Side-chain swaps in a minibinder against a bacterial DUF3876 domain-containing protein

The surface covered by the binder was a stretch of beta strands and adjoining loops on a bacterial DUF3876 domain-containing protein. The strands offered methionine, isoleucine, tyrosine and proline side chains alongside polar amides, and one loop carried both acidic and basic groups. Every structure here was modelled, and each effect on binding came from a computation rather than an experiment.

Target sequence, possibly a single domain of the protein: MKEEMLFNLDVFIGNWESVNLHPTVMIYKNDKGYLLSIIHINETTQQAQPATYEILADEIGYYIFYDLKRVNVTYDRKTDLLTLSSLGDYMRN

Starting binder, 92 residues: GKKVTELYGPDDEPEKSLKAIIEIDDEELSSISEEELKRKKRKVANKMLNPYRVLMSLNPGDDDSELEEAIEELKKNLKKIFPNAKITVEYN

A model of the two together, with the target as the first chain:
């Protein structure tokens, strides 16, 4: 049971811009669950190349497996910042 | 005419795609510097993010009216970037 520890991911749905010049992150929901896409831009073609990860939850919180490592997905209500642990902070677009 | 940008679904769902086809005549295209064209293409890719998110949020059998609205807004935004171009948006 995660309701008391983990709040509704619906508040995170949208586009998130990195403060560290990393690619834009997009969070959305479909019948596969809550998904997080990192939008890479191919510098030669200028085409977007999304890499998509399922947002998972456990007793600690929300996370993705990025490059086979746990990356926590956290949110600070006071600053409205999303944080992907090793990838840094993101502002709502 | 030359295609300017495309946005595809993730590697594990290649069947979903959102494509913007921007047709500019060759004379007009040659008057745009390589750096300015690169900047405009990046603007196009950024404007495609919202309709792409709407597309990726659809389940089989869902009504696509929200996506069609997002696509109309995308066409308007792309027209601001390329005022003289013919703009077609396709999705799968």
């Amino acid at each position: 049971m995660k309701e008391e520890m983990l709040f509704n991911l619906d508040v995170f749905i949208g586009n998130w811009e990195s403060v560290n010049l990393h690619p834009t992150v997009m969070i959305y929901k479909n019948d596969k669950g809550y998904l997080l896409s990192i939008i890479h831009i191919n510098e030669t073609t200028q085409q977007a190349q999304p890499a998509t990860y399922e947002i998972l939850a456990d007793e600690i919180g929300y996370y993705i497996f990025y490059d086979l490592k746990r990356v926590n997905v956290t949110y600070d209500r006071k600053t409205d910042l999303l944080t992907l642990s090793s990838l840094g902070d993101y502002m709502r677009n | 005419g030359k295609k300017v940008t495309e946005l595809y679904g993730p590697d594990d769902e290649p069947e979903k795609s959102l494509k913007a086809i921007i047709e500019i005549d060759d004379e007009e295209l040659s008057s745009i510097s390589e750096e300015e064209l690169k900047r405009k293409k990046r603007k196009v890719a950024n404007k495609m993010l919202n309709p792409y998110r709407v597309l990726m949020s659809l389940n089989p059998g869902d009504d696509d009216s929200e996506l069609e609205e997002a696509i109309e807004e995308l066409k308007k935004n792309l027209k601001k970037i390329f005022p003289n171009a013919k703009i077609t948006v396709e999705y799968n």

In the starting model, the binder's second helix lay across target Met26, Tyr28 and Ile39, and the loop after it reached target Asn30 and Asp31. The binder's first strand and the following loop ran past target Ala48, Pro50 and Thr52. Each design below was made from the running best and compared with it, and swaps always refer to binder residues.

1. Gly9Tyr replaced a first-strand glycine that only grazed target Pro50. The Gly9Tyr variant, set against the starting design, was predicted to be a stronger binder and became the running best. The tyrosine itself just brushed target Ala48, Gln49 and Pro50. Around it, however, binder Leu7 and Asp11 gained backbone hydrogen bonds with target Ala48 and Pro50, respectively, and binder Tyr8 settled against target Ile39. Tyrosine favors an extended backbone more than glycine does, so it may have steadied the strand in this setting.

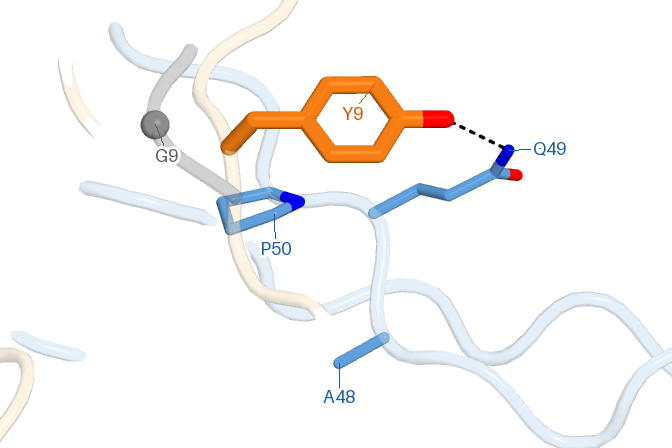
Gly9Tyr is shown with the old residue in gray, the new one in orange, and target Ala48, Gln49 and Pro50 in blue. Only one of the repeated predictions is pictured each time, with dashes for its possible hydrogen bonds; the text follows the consensus of the predictions, so the two can differ.

2. Tyr9Lys/Arg53Leu changed the lightly engaged tyrosine and a second-helix arginine, which lay against target Gly14, Met26 and Tyr28 and hydrogen-bonded to target Asn15. The pair made predicted binding far weaker and was dropped. The binder could not be placed reliably, leaving no new contacts to interpret. Leucine lacks arginine's reach and hydrogen-bonding groups, which is a plausible cause, but the effects of the two swaps could not be separated.

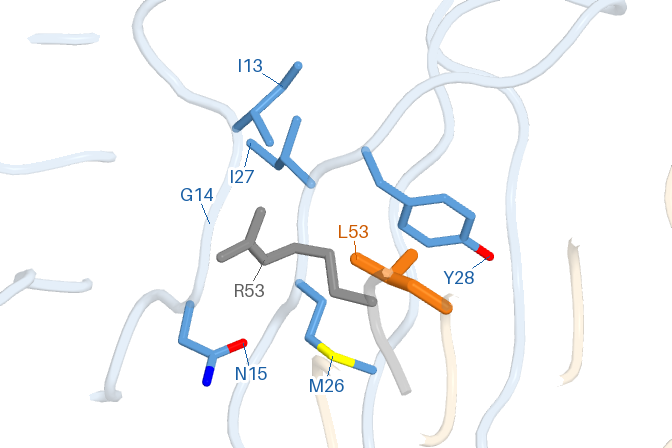
Arg53Leu is shown with target Ile13, Gly14, Asn15, Met26, Ile27 and Tyr28.

3. Asp11Ser/Asn59Gln altered two binder loops. Asp11 shared a backbone hydrogen bond with target Pro50 and touched target Ala51, while Asn59 rested on target Asn30 and Asp31 and hydrogen-bonded to the latter's backbone. Bearing these swaps, the binder was expected to bind less strongly, so neither was kept. Ser11 had no lasting contact, and the neighboring strand rearranged its contacts. Gln59 still touched both target residues but lost the hydrogen bond, perhaps because its extra methylene misplaced the amide. Either swap could have contributed.

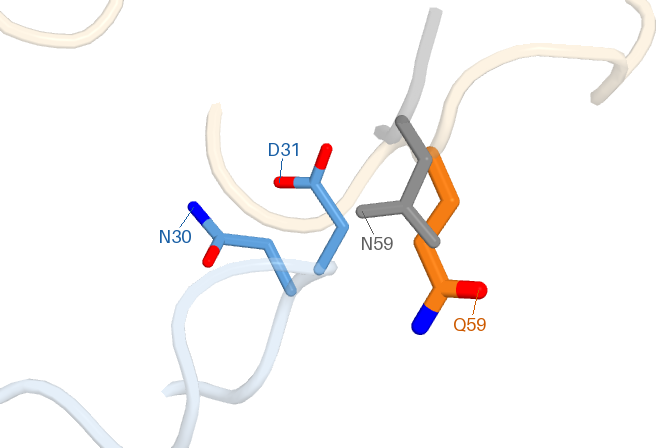
Asn59Gln is shown beside target Asn30 and Asp31.

4. Tyr52Ile/Asn59His replaced a second-helix tyrosine lying against target Met26 and Pro50, together with the asparagine bonded to target Asp31. With both swaps in place, the modelled binder underperformed the running best by a wide margin and was set aside. No dependable bound arrangement emerged. Beta-branched isoleucine may have failed to cover the surface that the ring had spanned, and histidine may have fitted the target loop poorly, but this design isolated neither effect.

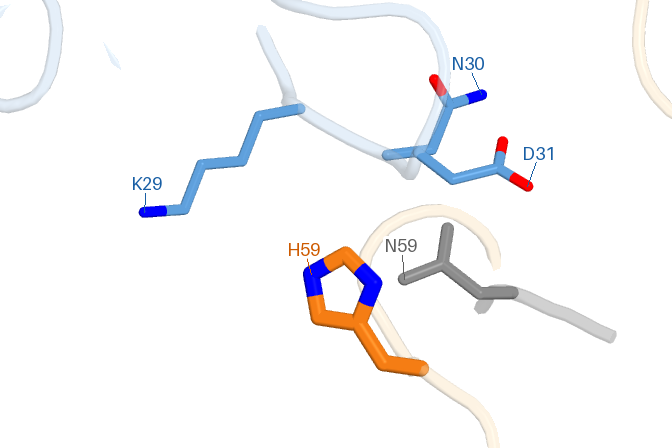
Asn59His is shown with target Lys29, Asn30 and Asp31.

5. Pro10Ser exchanged a loop proline that made only glancing contact with target Pro50. The swap seemed to leave predicted affinity about where it was, and the running best stood. Serine touched target Pro50 just as lightly. Binder Leu7 and Asp11 lost their backbone hydrogen bonds to the target, and Asp11 also left target Ala51. The contacts did not explain why these losses cost so little.

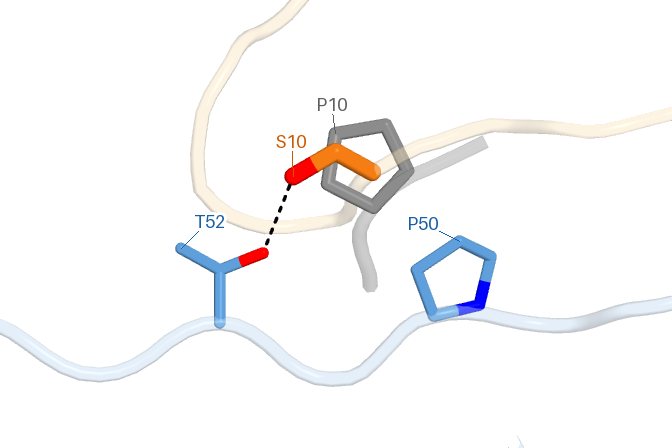
Pro10Ser is shown near target Pro50 and Thr52.

6. Asn59Arg put a long, positive side chain in place of the asparagine that touched target Asn30 and bonded to the backbone of target Asp31. Against the target, this variant was computed to perform worse than the running best, and it was discarded. Arginine touched both residues but made no such bond. Binder Pro60 gained contact with target Asp31, while binder Leu49 lost target Thr24. A well-placed hydrogen bond apparently mattered more here than a charge opposite to the target's aspartate.

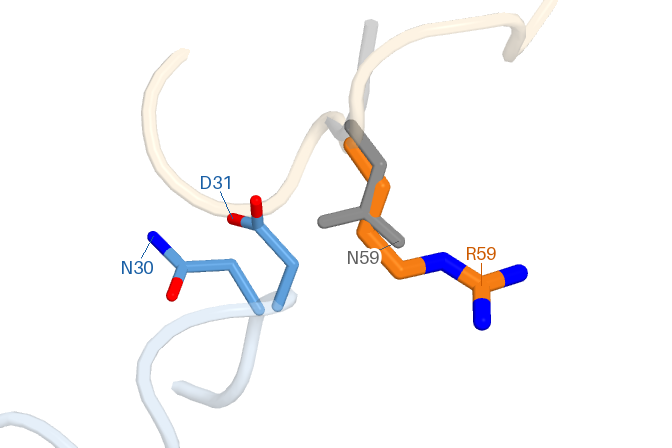
Asn59Arg is shown with target Asn30 and Asp31.

7. Leu49Lys/Pro60Thr changed a second-helix leucine seated on target Thr24, Met26 and Ile39, and a loop proline that skimmed target Asp31. This variant, set against the running best, was predicted to be a far weaker binder and went no further. Its position on the target was too uncertain to assign contacts. Pressing a charged lysine onto a largely nonpolar patch was probably costly, although the loss of proline's rigidity could also have mattered.

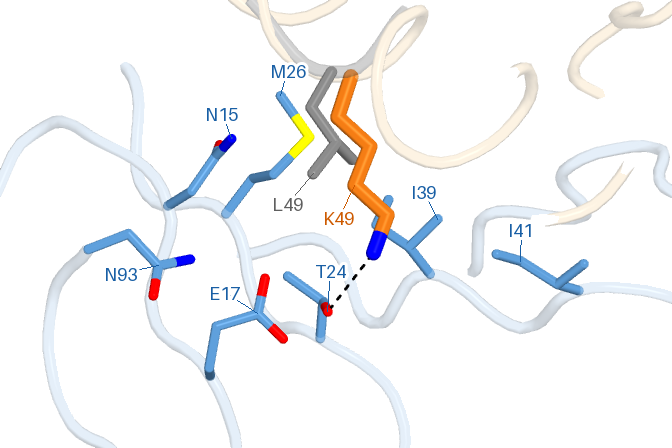
Leu49Lys is shown among target residues including Asn15, Thr24, Met26, Ile39 and Ile41.

8. Tyr52Glu exchanged the ring resting on target Met26 and Pro50 for an acidic side chain. The swap made computed binding much weaker, so tyrosine stayed. The model gave no trustworthy placement, but this time a single position was responsible. Methionine and proline both pack well against aromatic rings, and neither can compensate a carboxylate for losing its surrounding water. Glutamate therefore probably both removed useful packing and introduced an unsuitable charge.

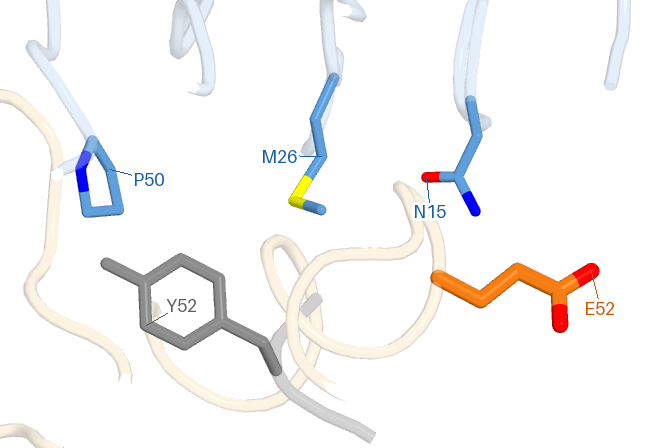
Tyr52Glu is shown with target Asn15, Met26 and Pro50, with the variant laid onto the earlier design's pose.

9. Pro10Arg/Leu49His replaced the proline at the edge of target Pro50 and the leucine on target Thr24, Met26 and Ile39. Bearing these swaps, the binder was predicted to bind less strongly, and the running best was unchanged. Arg10 only brushed target Ala48 and Pro50, while His49 kept target Thr24 but lost Met26 and Ile39. The backbone bonds from binder Leu7 and Asp11 also disappeared. Since those bonds had been lost without evident cost in design 5, reduced nonpolar packing at position 49 was the likelier cause, though it was not isolated.

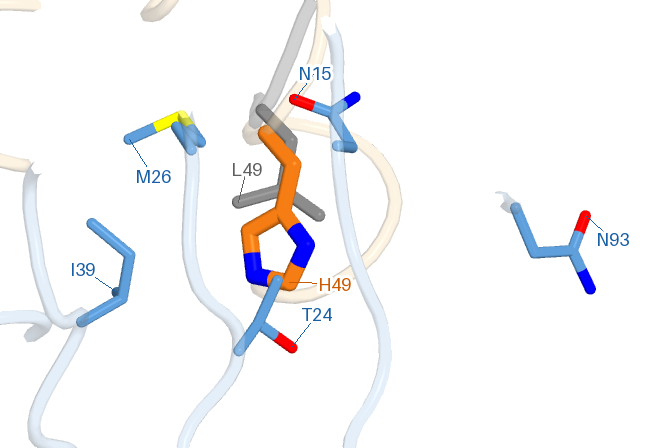
Leu49His is shown with target Asn15, Thr24, Met26, Ile39 and Asn93.

10. Ala45Leu enlarged a second-helix alanine that scarcely reached target Ile41. With Ala45Leu in place, the modelled binder outperformed the running best and succeeded it. Leucine packed against target Ile41, probably filling space that a methyl group had left open one helical turn from binder Leu49. The binder's strand contacts also shifted. Glu6 and Tyr8 gained backbone hydrogen bonds to target Gln47, Tyr9 replaced Tyr8 on target Ile39, and Leu7 lost its backbone bond with target Ala48.

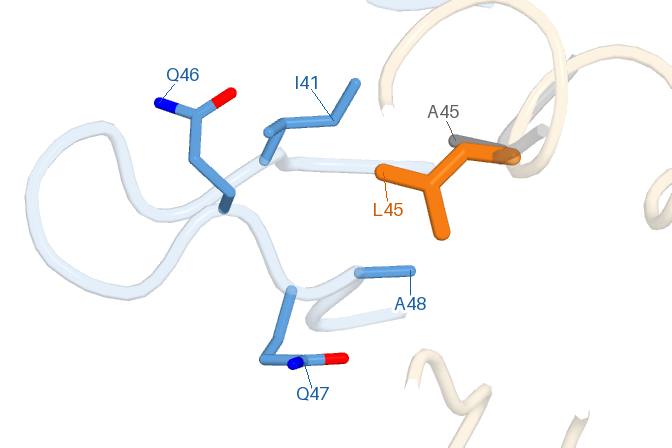
Ala45Leu is shown with target Ile41, Gln46, Gln47 and Ala48.

11. Tyr9Gly removed the ring that now lay against target Ile39 and Ala48. It appeared to leave predicted affinity roughly where it was, and the running best kept its tyrosine. Glycine made no persistent contact, and the bonds to target Gln47 vanished. However, binder Leu7 met target Ala48, and binder Asp12 formed a salt bridge with target Lys32. The advantage seen in design 1 evidently depended on context, perhaps because these alternative contacts sufficed once binder Leu45 was present.

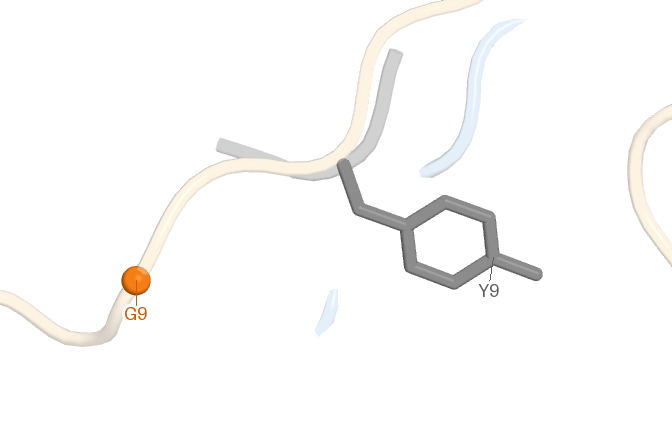
Tyr9Gly is shown with the old binder laid onto the new pose and no target residue close enough to be drawn.

12. Glu6Phe/Pro10Ser changed a first-strand glutamate, whose backbone bonded to target Gln47, and the proline now resting on target Pro50. Against the target, this variant was predicted to perform better than the running best, and both swaps were carried forward. Phe6 lay against target Gln46, while Ser10 touched target Pro50 and hydrogen-bonded to its backbone. Binder Leu7 paired its backbone with those of target Gln46 and Ala48, although binder Tyr9 lost its packing. Better strand pairing was a plausible explanation. Pro10Ser alone had been neutral, but in a different background, so neither swap could take sole credit.

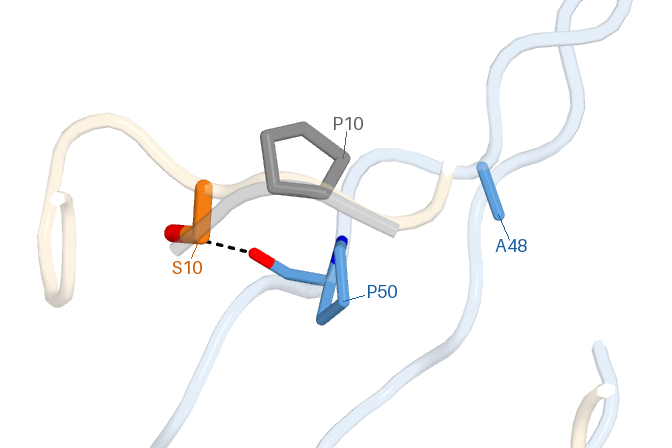
Pro10Ser is shown beside target Ala48 and Pro50.

13. Glu13Phe replaced a loop glutamate that formed a salt bridge with target Lys32. The Glu13Phe variant, set against the running best, was computed to be a roughly equivalent binder and was not adopted. The ring nestled against target Lys32, Leu35 and Thr52, and binder Asp12 also reached target Thr52. New packing may have approximately repaid the lost charge pair.

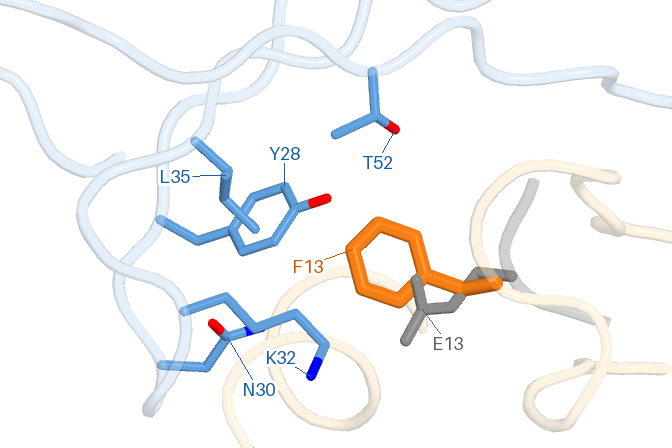
Glu13Phe is shown with target Tyr28, Asn30, Lys32, Leu35 and Thr52.

14. Asn59Asp put a similarly sized acid in place of the amide contacting target Asn30 and Asp31. The swap made predicted binding essentially no different, and asparagine was retained. Asp59 preserved both contacts and the hydrogen bond to the backbone of target Asp31, despite sitting near that residue's like charge. Together with the glutamine and arginine designs, this suggested that side-chain length and bonding geometry counted for more than charge.

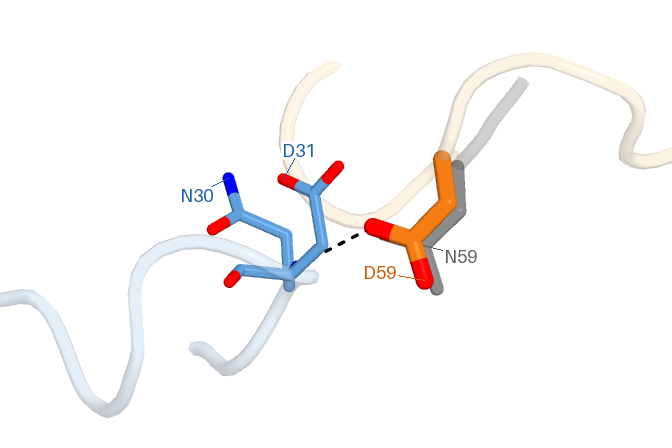
Asn59Asp is shown next to target Asn30 and Asp31.

15. Ser10Asp exchanged the serine that touched target Pro50 and bonded to its backbone. Bearing this swap, the binder was expected to bind with about the same strength, so serine remained. Aspartate stayed against target Pro50 but hydrogen-bonded to target Thr52 instead. One polar contact apparently stood in for the other.

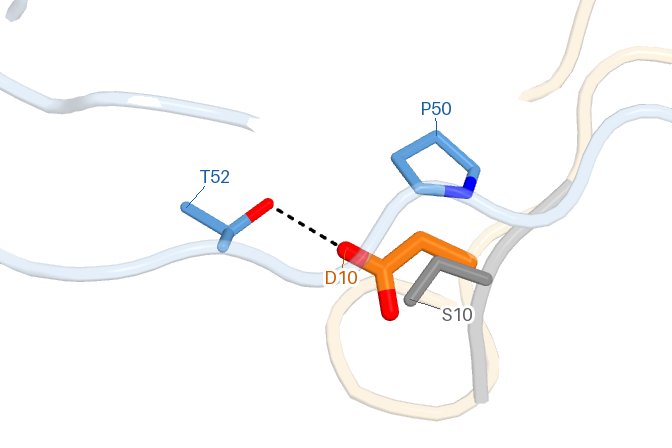
Ser10Asp is shown with target Pro50 and Thr52.

16. Phe6Met replaced the ring lying on target Gln46 with a flexible nonpolar chain. With Phe6Met in place, the modelled binder roughly matched the running best and did not displace it. Methionine also covered target Gln46, although binder Leu7 lost its backbone bond to that residue, and binder Arg42 and Leu45 lost packing on target Glu43 and Gln46, respectively. An aromatic ring thus seemed unnecessary at position 6.

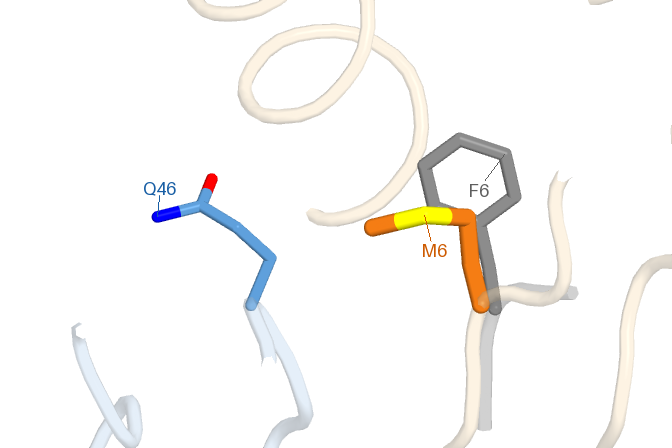
Phe6Met is shown beside target Gln46.

17. Tyr8Trp enlarged a first-strand ring that rested on target Ile39 and Ala48. The swap seemed to leave computed affinity much where it was, and it was not kept. Tryptophan held both contacts and extended to target Pro50. The site apparently had room for a larger ring, but the added contact brought no clear benefit.

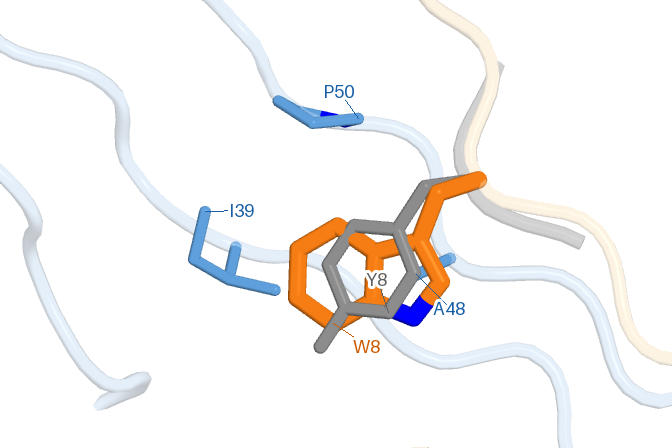
Tyr8Trp is shown with target Ile39, Ala48 and Pro50.

The overall best was design 12, which carried Glu6Phe/Gly9Tyr/Pro10Ser/Ala45Leu. It was predicted to bind far better than the start, and its interface was modelled with confidence.

Final sequence: GKKVTFLYYSDDEPEKSLKAIIEIDDEELSSISEEELKRKKRKVLNKMLNPYRVLMSLNPGDDDSELEEAIEELKKNLKKIFPNAKITVEYN

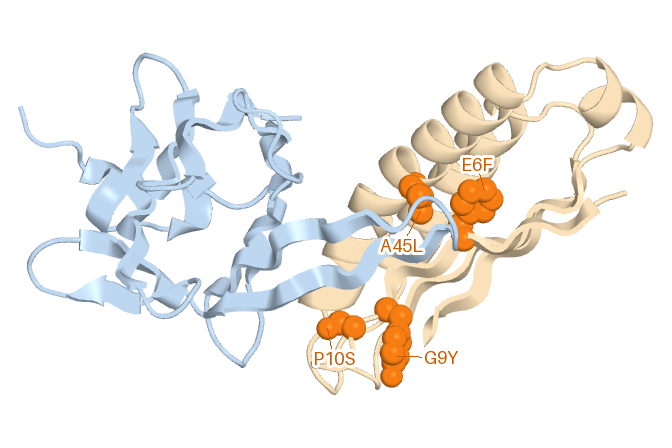
The whole final complex is shown with the target in pale blue, the binder in pale orange, and the side chains that differ from the start as orange spheres.

The predictions favored a binder with a nonpolar helical face: Leu45 on target Ile41, Leu49 on target Met26 and Ile39, and aromatic Tyr52 on target Met26 and Pro50. Single swaps supported positions 45 and 52. The evidence for Leu49, and for binder Arg53 reaching target Asn15 and Tyr28, came only from paired swaps. At binder position 59, the predictions favored a short polar side chain, asparagine or aspartate, able to bond to the backbone of target Asp31.

Along the binder's first strand and its loop, they favored backbone pairing with target Gln46 and Ala48 while tolerating varied side chains: phenylalanine or methionine at 6, tyrosine or tryptophan at 8, serine or aspartate at 10, and glutamate or phenylalanine at 13. Tyrosine at 9 helped in only one of two backgrounds. The predicted choices to avoid were glutamate at 52 and arginine at 59 and, less certainly, polar or charged residues at 49, isoleucine at 52, leucine at 53, and glutamine or histidine at 59.